# A nanobody against a putative 3-methyladenine DNA glycosylase

The target was a putative 3-methyladenine DNA glycosylase from the TACK group of archaea, possibly one domain of the full protein. Its binding site consisted mostly of loops, bordered by a helix and strands, and mixed charged side chains with hydrophobic ones.

Target sequence: MERLLSKRFFERDPAVVAEELLGKVIIRNLEGSILKGMIVETEAYYGAEDPASRARRGKLPHNRLMWEDPGTVFVYVVHGNNLFNVVTMPRGIPSAVLIRAVRPLEGIDTMMRNRKVKDLRNLANGPGKLCEALGITRDLNGLKVYDPKSPLRIVDSGITGLEVARSHRIGVREDLETPLRFYVRGSEFVCRNTPSRHKSLL

Starting nanobody: EVQLVESGGGLVQAGGSLRLSCVASGITISKLILAWYRQPPGNERDWVATILKSSTYYADSVKGRFTVSRDNAKNTLYLQMNSLEPEDTATYYCWDLANKIWGQGTLVTVSS

The two are predicted to dock like this:
Amino acid sequence: MERLLSKRFFERDPAVVAEELLGKVIIRNLEGSILKGMIVETEAYYGAEDPASRARRGKLPHNRLMWEDPGTVFVYVVHGNNLFNVVTMPRGIPSAVLIRAVRPLEGIDTMMRNRKVKDLRNLANGPGKLCEALGITRDLNGLKVYDPKSPLRIVDSGITGLEVARSHRIGVREDLETPLRFYVRGSEFVCRNTPSRHKSLL
Amino acid sequence: EVQLVESGGGLVQAGGSLRLSCVASGITISKLILAWYRQPPGNERDWVATILKSSTYYADSVKGRFTVSRDNAKNTLYLQMNSLEPEDTATYYCWDLANKIWGQGTLVTVSS
């Protein structure tokens, strides 16, 4: 049975949230179509002293949602790609988890149309790809993923037994020593483009 | 071998203060993300605070009362706990995120 994650689930350290989101399910109601994907890859982002964070230079108009309540949807665009983040930690502390990849579970025909591809493994195995597949855009900004009325929610479906792997974050100009990318080990639905300088620590 | 050893726990009356220490060996803590967690009796571990370099982050339940810090020369993480309440009673653990290592814990008991 699917159970909404609570606000308190997100009101914690982004690295803990990022790891525990693996195996949780995104539910997207896209104009009456129900789309579902299991989260298989995440990254944690902090604030001022995280060189890869959008909050590193303080609160600005484009990143202000990072200071909002935990569980807030924060989508921003990089090179034409929507990137779906969920805000973490108590209100007033900038941090977030980037959802980087999902395993498609439900609404696959709709995802294939949105992506214009037929390969299941290529539907949502990247942060821009999953947003395109699930129709996630900046129009969803400010919604809460724990709100039962939200068209974008995250639930616990009881999926267990996943082996978690870690590495440094992908596509960042400068990173921290601590690995802050989390993914399901061996999953074919994880993003394939790992920079050569990053290594799995597990 | 990498180890984290907590100390400084004990019995304290409500309103009191304690300072916990977490001494690391086998690793250098200066660039790590480190955290304090606590496990109240009969409950799961709860996040308390995180430190990244000099930036600190706190759970709402302890904000304004607890301060996390580190001394890189002593390879030690600290938790200064002020204005303690009975609800702060727990075993406190330090956590090294990169190596996924817990200390053995130190018990803090706050009496009315």
């Amino acid at each position: 049975m699917e159970r909404l994650l609570s606000k308190r689930f997100f009101e914690r350290d982004p690295a803990v949230v990022a790891e525990e989101l693996l195996g949780k399910v995104i539910i997207r109601n896209l104009e009456g179509s129900i789309l579902k994907g299991m989260i298989v890859e995440t990254e944690a982002y902090y604030g001022a002293e995280d060189p890869a964070s959008r909050a590193r230079r303080g609160k600005l108009p484009h990143n202000r949602l990072m200071w909002e309540d935990p569980g807030t949807v924060f989508v921003y665009v990089v090179h034409g790609n929507n990137l779906f983040n969920v805000v973490t930690m108590p209100r007033g502390i900038p941090s977030a988890v980037l959802i980087r990849a999902v395993r498609p579970l439900e609404g696959i025909d709709t995802m294939m149309r949105n992506r214009k591809v037929k390969d299941l493994r290529n539907l949502a195995n990247g942060p821009g790809k999953l947003c395109e597949a699930l129709g996630i855009t900046r129009d969803l900004n400010g919604l809460k993923v724990y709100d039962p009325k939200s068209p974008l929610r995250i639930v616990d479906s009881g999926i267990t037994g996943l082996e978690v792997a870690r590495s440094h974050r992908i596509g960042v100009r400068e990173d921290l020593e601590t690995p802050l990318r989390f993914y399901v080990r061996g999953s074919e639905f994880v993003c394939r483009n790992t920079p050569s300088r990053h290594k799995s620590l597990l | 071998e990498v180890q984290l050893v907590e100390s400084g726990g004990g019995l304290v009356q409500a309103g009191g203060s304690l300072r916990l220490s977490c001494v690391a060996s086998g690793i250098t803590i200066s660039k790590l993300i480190l955290a304090w967690y606590r496990q109240p009796p009969g409950n799961e571990r709860d996040w308390v605070a995180t430190i990244l370099k000099s930036s600190t982050y706190y759970a709402d339940s302890v904000k304004g009362r607890f301060t996390v810090s580190r001394d890189n020369a002593k390879n030690t993480l600290y938790l200064q706990m002020n204005s303690l309440e009975p609800e702060d009673t727990a075993t406190y653990y330090c956590w090294d995120l990169a190596n996924k290592i817990w200390g053995q814990g130190t018990l803090v008991t706050v009496s009315s």

Every structure and outcome described here came from computer prediction, and none was measured. A script chose the replacements, and each round started from the incumbent, the best design up to that point. All replacements were in the nanobody. Residues are numbered sequentially along each chain, without an antibody numbering scheme.

## The three binding loops

Round 1 tested K31R+Y57F. Lys31 in CDR1 lay against the target's Glu177, and Tyr57 in CDR2 against its Tyr46, Met89 and Ile93. Binding was computed to be essentially unaltered, so the starting design stayed. Both new side chains kept the same partners, suggesting that a positive charge at 31 and an aromatic ring at 57 preserved what mattered.

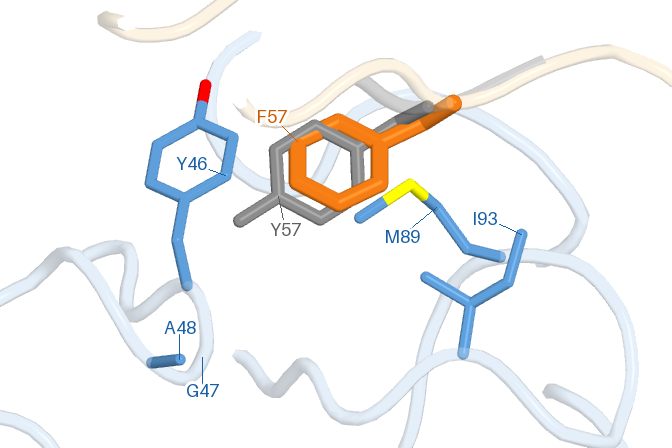
Y57F near the target's Tyr46, Met89 and Ile93, with the old side chain gray, the new one orange and target residues blue. Each close-up shows one of several predicted models, with close polar atoms joined by dashes; the text follows the consensus of the predictions, so the two can differ.

Round 2 combined L52I+L97E. Leu52 in CDR2 sat among the target's Tyr46, Glu49, Asp50 and Leu176. Leu97 in CDR3 touched its Ala15 and Thr178 and made a backbone hydrogen bond to Arg166. The variant was predicted to lose much of its affinity and was dropped. No reliable complex emerged, and this round alone could not separate the altered branching at 52 from the new charge at 97.

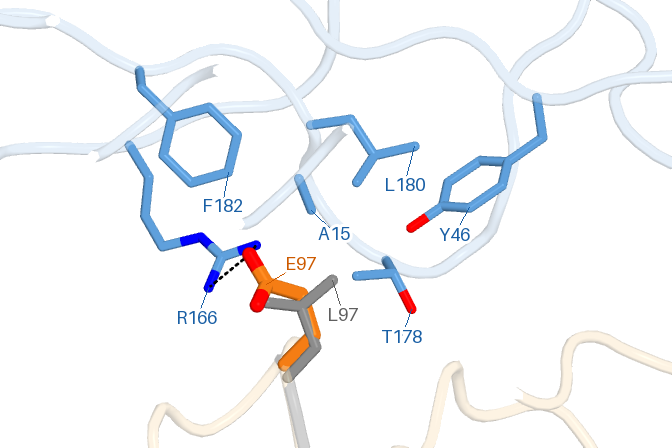
L97E with the target's Ala15, Arg166 and Thr178.

Round 3 tried A98V in CDR3, where alanine rested on the target's Thr178 and bonded to Arg166 through its backbone. The replacement was judged likely to harm binding and was not kept. Val98 retained both contacts, but elsewhere the nanobody's Tyr37 met the target's Val16 while Tyr57 left Tyr46. The bulkier side chain may have shifted how the nanobody sat.

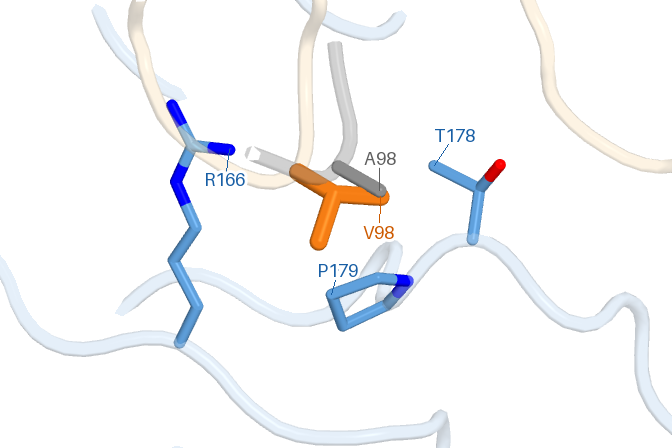
A98V with the target's Arg166, Thr178 and Pro179.

Round 4 took L97E alone, replacing the leucine beside the target's Ala15, Thr178 and Arg166. Predicted binding was better than the incumbent's, and the replacement was carried forward. Glu97 kept the leucine's contacts and added a salt bridge to Arg166. Attraction to that arginine plausibly outweighed the nearby negative charge of the target's Glu19. The result also pointed to L52I as the liability in round 2.

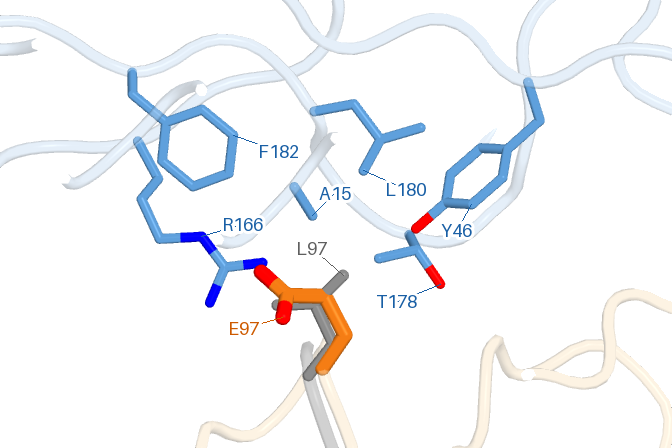
L97E among the target's Ala15, Tyr46, Arg166 and Thr178.

Round 5 paired S55L+E97K. Ser55 in CDR2 hydrogen-bonded to the target's Glu49 through both backbone and side chain, and Glu97 paired with its Arg166. Far weaker binding was computed, and the pair was discarded. The model gave no dependable pose. Leucine removed a hydroxyl and lysine would bring a positive charge toward an arginine, so either could have been responsible.

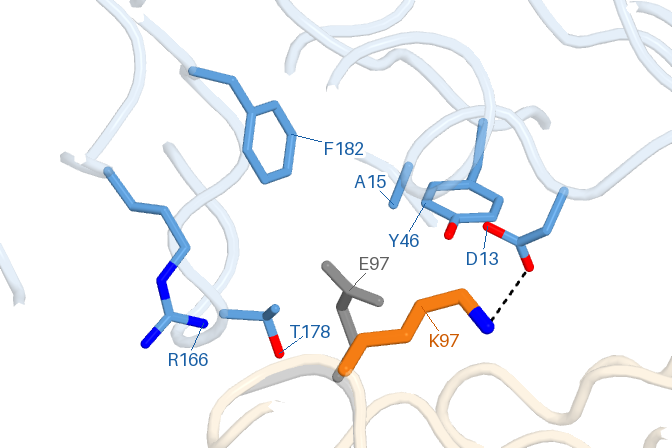
E97K with the target's Asp13, Ala15 and Arg166.

## CDR1 and the edges of the site

Round 6 introduced T28N+L34M at two CDR1 positions with no consistent contact with the target. The variant was predicted to gain affinity and became the incumbent. Neither Asn28 nor Met34 made a consistent contact either, so the interface did not explain the gain. An effect on loop shape or internal packing was possible, but could not be assigned to one residue.

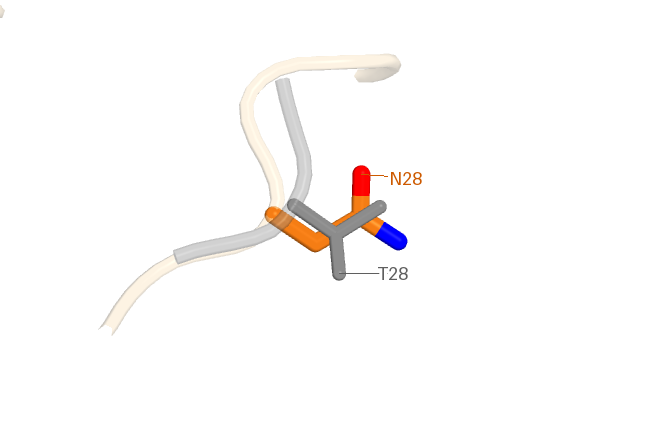
T28N, with no target residue close enough to be drawn.

Round 7 tested K53R+A98Q. Lys53 in CDR2 leaned on the target's Glu49, while Ala98 contacted its Thr178 and Arg166. The pair was expected to be detrimental to binding and was set aside. Arg53 still touched Glu49, and Gln98 kept the alanine's contacts while also reaching the target's Pro179. The result fitted a preference for a small residue at 98, as in round 3, although K53R may have contributed.

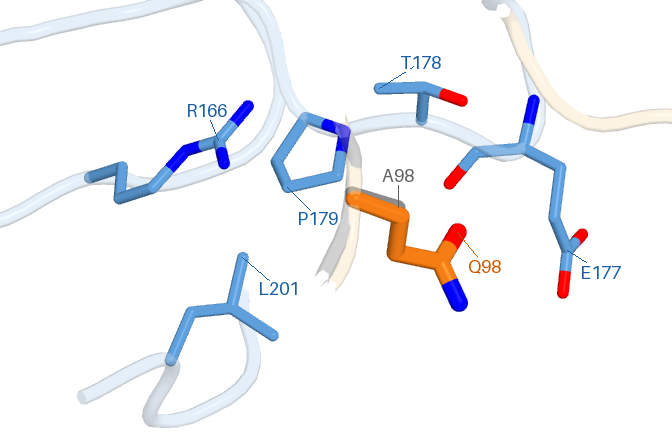
A98Q with the target's Arg166, Thr178 and Pro179.

Round 8 combined I33L+S54Q. Ile33 in CDR1 nestled against the target's Tyr46, Thr178 and Leu180, with a backbone hydrogen bond to Thr178. Ser54 in CDR2 bonded to its Glu49 through backbone and side chain. Modelled binding was on par with that of the incumbent, which stayed. Leu33 lost Leu180, Gln54 lost the side-chain bond, and the nanobody's Leu52 drew away from Glu49. Both backbone bonds survived, which may explain the tolerance.

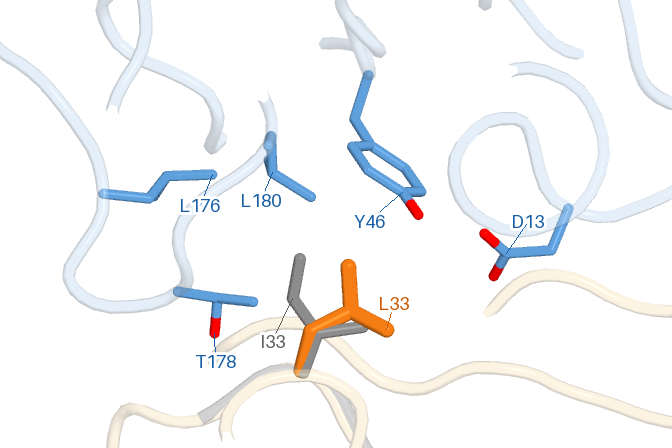
I33L with the target's Tyr46, Thr178 and Leu180.

## CDR2 around the target's Glu49

Round 9 tried K53P+S54R, replacing the lysine that touched the target's Glu49 and the serine that hydrogen-bonded to it. The calculation gave much weaker binding, and neither replacement was kept. Pro53 still touched Glu49, and Arg54 even formed a salt bridge with it. However, Leu52 lost the target's Leu176, and Ala98 lost its backbone bond to Arg166. A stiffened or crowded CDR2 may have displaced the nanobody at a cost the new bridge could not cover.

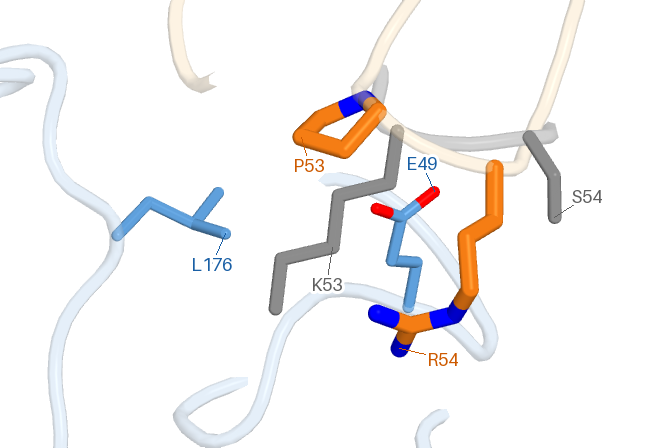
K53P+S54R with the target's Glu49 and Leu176.

Round 10 paired K53T+A59Y in CDR2. Lys53 lay against the target's Glu49, and Ala59 only grazed its Pro90. The variant was predicted to lose affinity and was dropped. Thr53 made a backbone hydrogen bond to Glu49, and Tyr59 reached the target's Glu11. Ser55 also settled against Glu49, and Tyr57 bonded to the backbone of the target's Gly47. Yet Leu52 again lost Leu176, and that hydrophobic contact or the lysine's charge may have been worth more than these additions.

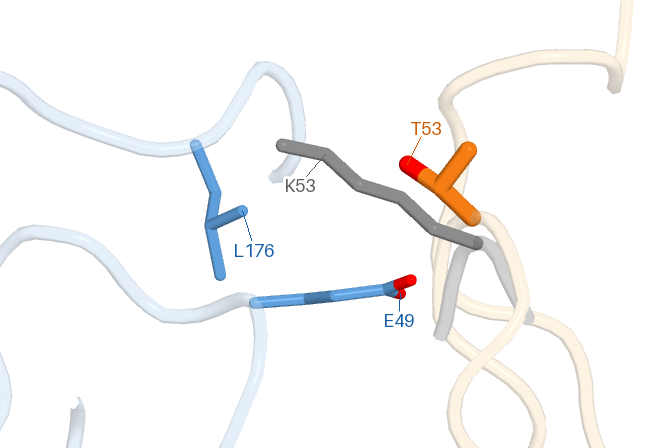
K53T with the target's Glu49 and Leu176.

Round 11 tested L52F alone, at the leucine enclosed by the target's Tyr46, Glu49, Asp50 and Leu176. It was predicted to be highly detrimental to binding and was discarded. No trustworthy pose was found. Together with the isoleucine in round 2, this suggested a recess that suited the particular shape of leucine, where hydrophobicity alone was not enough.

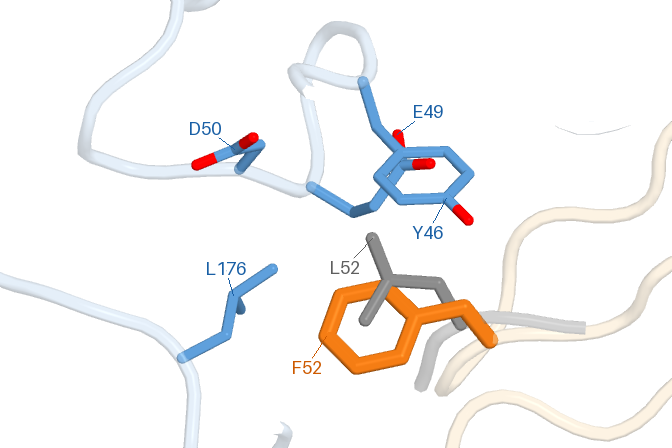
L52F with the target's Tyr46, Glu49, Asp50 and Leu176.

## CDR3 and CDR1 near the target's Arg166 and Glu177

Round 12 combined E97I+K100D in CDR3. Glu97 touched the target's Ala15 and Thr178 and held a backbone bond to Arg166, though its salt bridge no longer appeared. Lys100 bridged to the target's Glu19 while lying against the like-charged Arg166. Predicted binding was worse than that of the incumbent, which remained in place.

Ile97 kept the packing and backbone bond. Asp100 formed a salt bridge with Arg166 but now faced a like charge in Glu19, and Ala98 lost its bond to Arg166 while gaining contact with Pro179. Moving the acid from 97 to 100 seemed a poor trade, though the two effects were not separated.

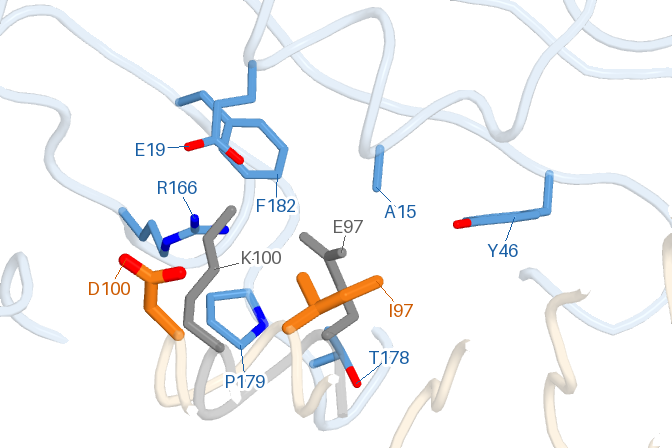
E97I+K100D with the target's Ala15, Glu19, Arg166 and Thr178.

Round 13 introduced L32F+N99H. Leu32 in CDR1 just brushed the target's Glu177 and Thr178, and Asn99 in CDR3 had no regular partner on the target. Tighter binding was computed, and both replacements were carried forward. Phe32 lay properly against Glu177, while His99 made marginal contact with Arg166. The larger ring may have filled spare room at the rim, but neither replacement was tested alone.

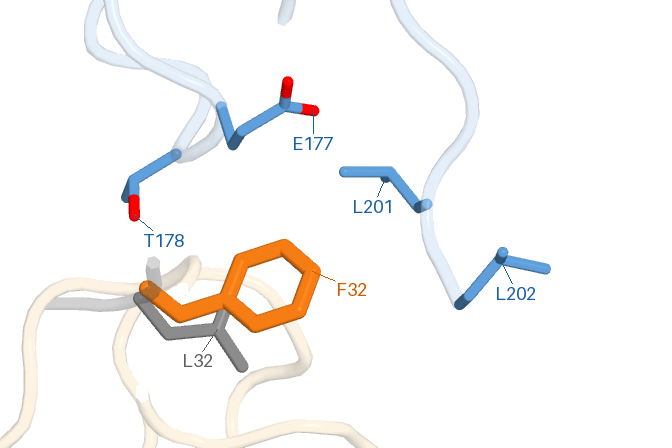
L32F with the target's Glu177, Thr178 and Leu201.

## The surface around the target's Asp13 and Tyr46

Round 14 tested T50N+Y57F in CDR2. Thr50 touched and hydrogen-bonded to the target's Asp13, and Tyr57 covered its Tyr46, Met89 and Ile93. The variant was expected to lose a great deal of affinity and was not kept.

Asn50 retained the hydrogen bond without the packing, and Phe57 touched only Ile93. The nanobody's Glu97 came near the like-charged Asp13, Tyr37 lost the target's Val16, and Lys100 no longer rested on Arg166. Since Y57F had been tolerated in round 1, T50N was the likelier cause, though the background differed.

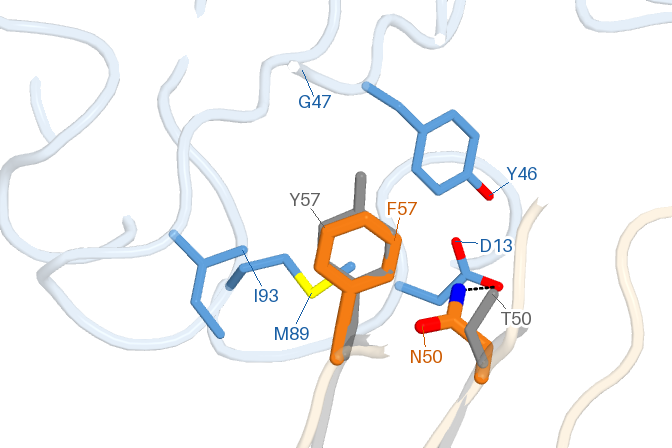
T50N+Y57F with the target's Asp13, Tyr46, Met89 and Ile93.

Round 15 tried E97L, restoring the original leucine where glutamate contacted the target's Ala15, Thr178 and Arg166. The reversal was predicted to be detrimental to binding, so Glu97 stayed. Leu97 kept the same packing and backbone bond and removed the like charge near Glu19. This agreed with round 4 and suggested that a negative charge near Arg166 helped even without a persistent salt bridge.

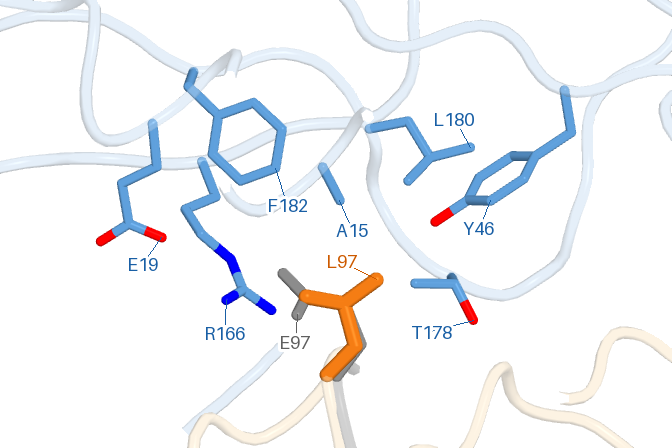
E97L with the target's Ala15, Glu19, Arg166 and Thr178.

Round 16 paired S54Y+E97F, replacing the serine bonded to the target's Glu49 and the glutamate beside its Ala15, Thr178 and Arg166. Modelled binding was far worse than the incumbent's, and the pair was dropped. Tyr54 lay against Glu49 with only the backbone bond, and Phe97 left Thr178 to rest on the target's Asp13, Ala15 and Val16. Lys53 swapped its packing on Glu49 for a backbone bond, and Leu52 lost Leu176. The two rings probably disturbed the fit, compounding the loss of the acid at 97.

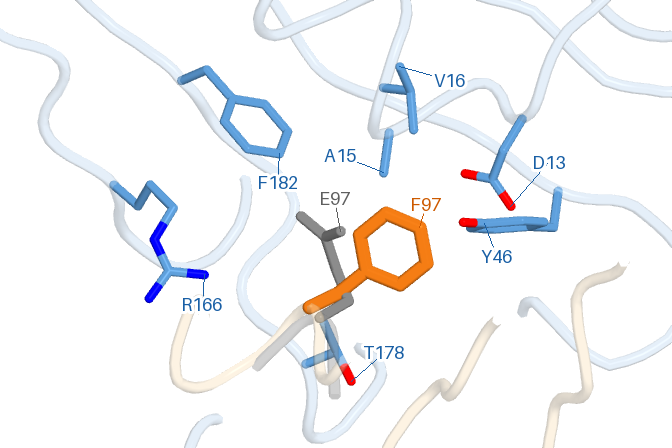
E97F with the target's Asp13, Ala15, Val16 and Arg166.

Round 17 combined F32L+Y57E. Phe32 rested on the target's Glu177, and Tyr57 on its Tyr46, Met89 and Ile93. Binding was computed to be far weaker, and the incumbent stood. The complex could not be placed with confidence. Leu32 had been compatible with earlier poses, so exchanging an aromatic ring for a charge against a hydrophobic patch was the more plausible cause.

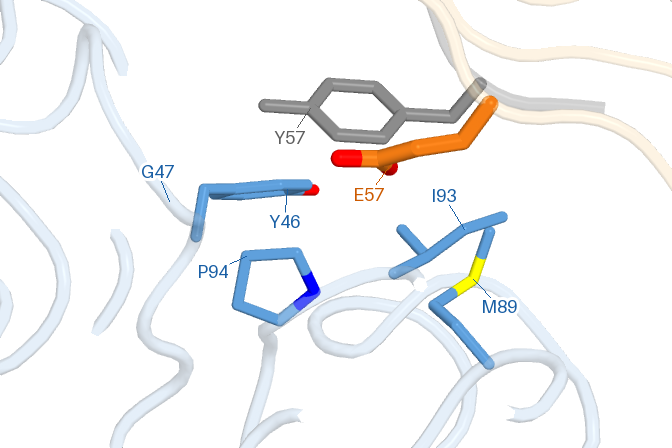
Y57E with the target's Tyr46, Met89 and Ile93.

## The resulting interface

The best design came from round 13 and carried T28N+L32F+L34M+L97E+N99H. Its predicted binding was far better than the starting nanobody's, and its interface was modelled with confidence.

Final nanobody: EVQLVESGGGLVQAGGSLRLSCVASGINISKFIMAWYRQPPGNERDWVATILKSSTYYADSVKGRFTVSRDNAKNTLYLQMNSLEPEDTATYYCWDEAHKIWGQGTLVTVSS

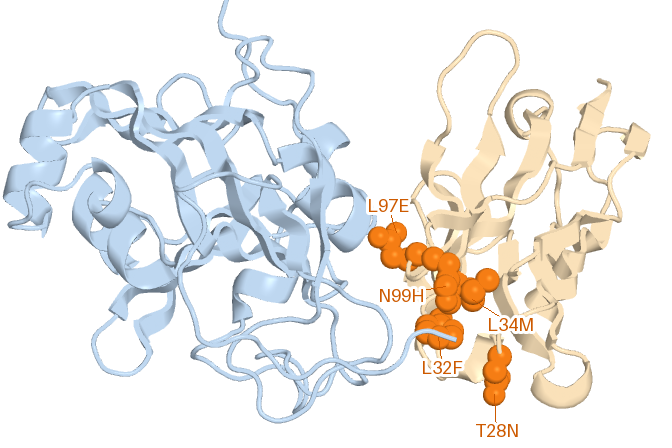
The whole final complex, with the target pale blue, the nanobody pale orange and side chains that differ from the start as orange spheres.

In CDR2, the predictions favored leucine at 52 against the target's Tyr46 and Leu176, an aromatic ring at 57 over Tyr46, Met89 and Ile93, and threonine at 50 on Asp13. Lys53, Ser54 and Ser55 held the target's Glu49, with glutamine tolerated at 54. In CDR3, they favored glutamate at 97 near the target's Arg166, a small residue at 98 with its backbone bonded to that arginine, and probably lysine at 100 for Glu19.

In CDR1, isoleucine or leucine served at 33 against the target's Tyr46 and Thr178, and lysine or arginine at 31 beside Glu177. Phe32 with His99, and Asn28 with Met34, were favored only as pairs. Framework residues Tyr37, Trp47 and Asp60 also touched the target but were never varied.

The predictions argued against reshaping position 52, enlarging 98 or removing the acid at 97. With less certainty, because the replacements came in pairs, they disfavored asparagine at 50, proline at 53, arginine or tyrosine at 54, leucine at 55 and a negative charge at 57. New contacts did not raise predicted affinity when the nanobody's Leu52 lost the target's Leu176 or its Ala98 lost the bond to Arg166.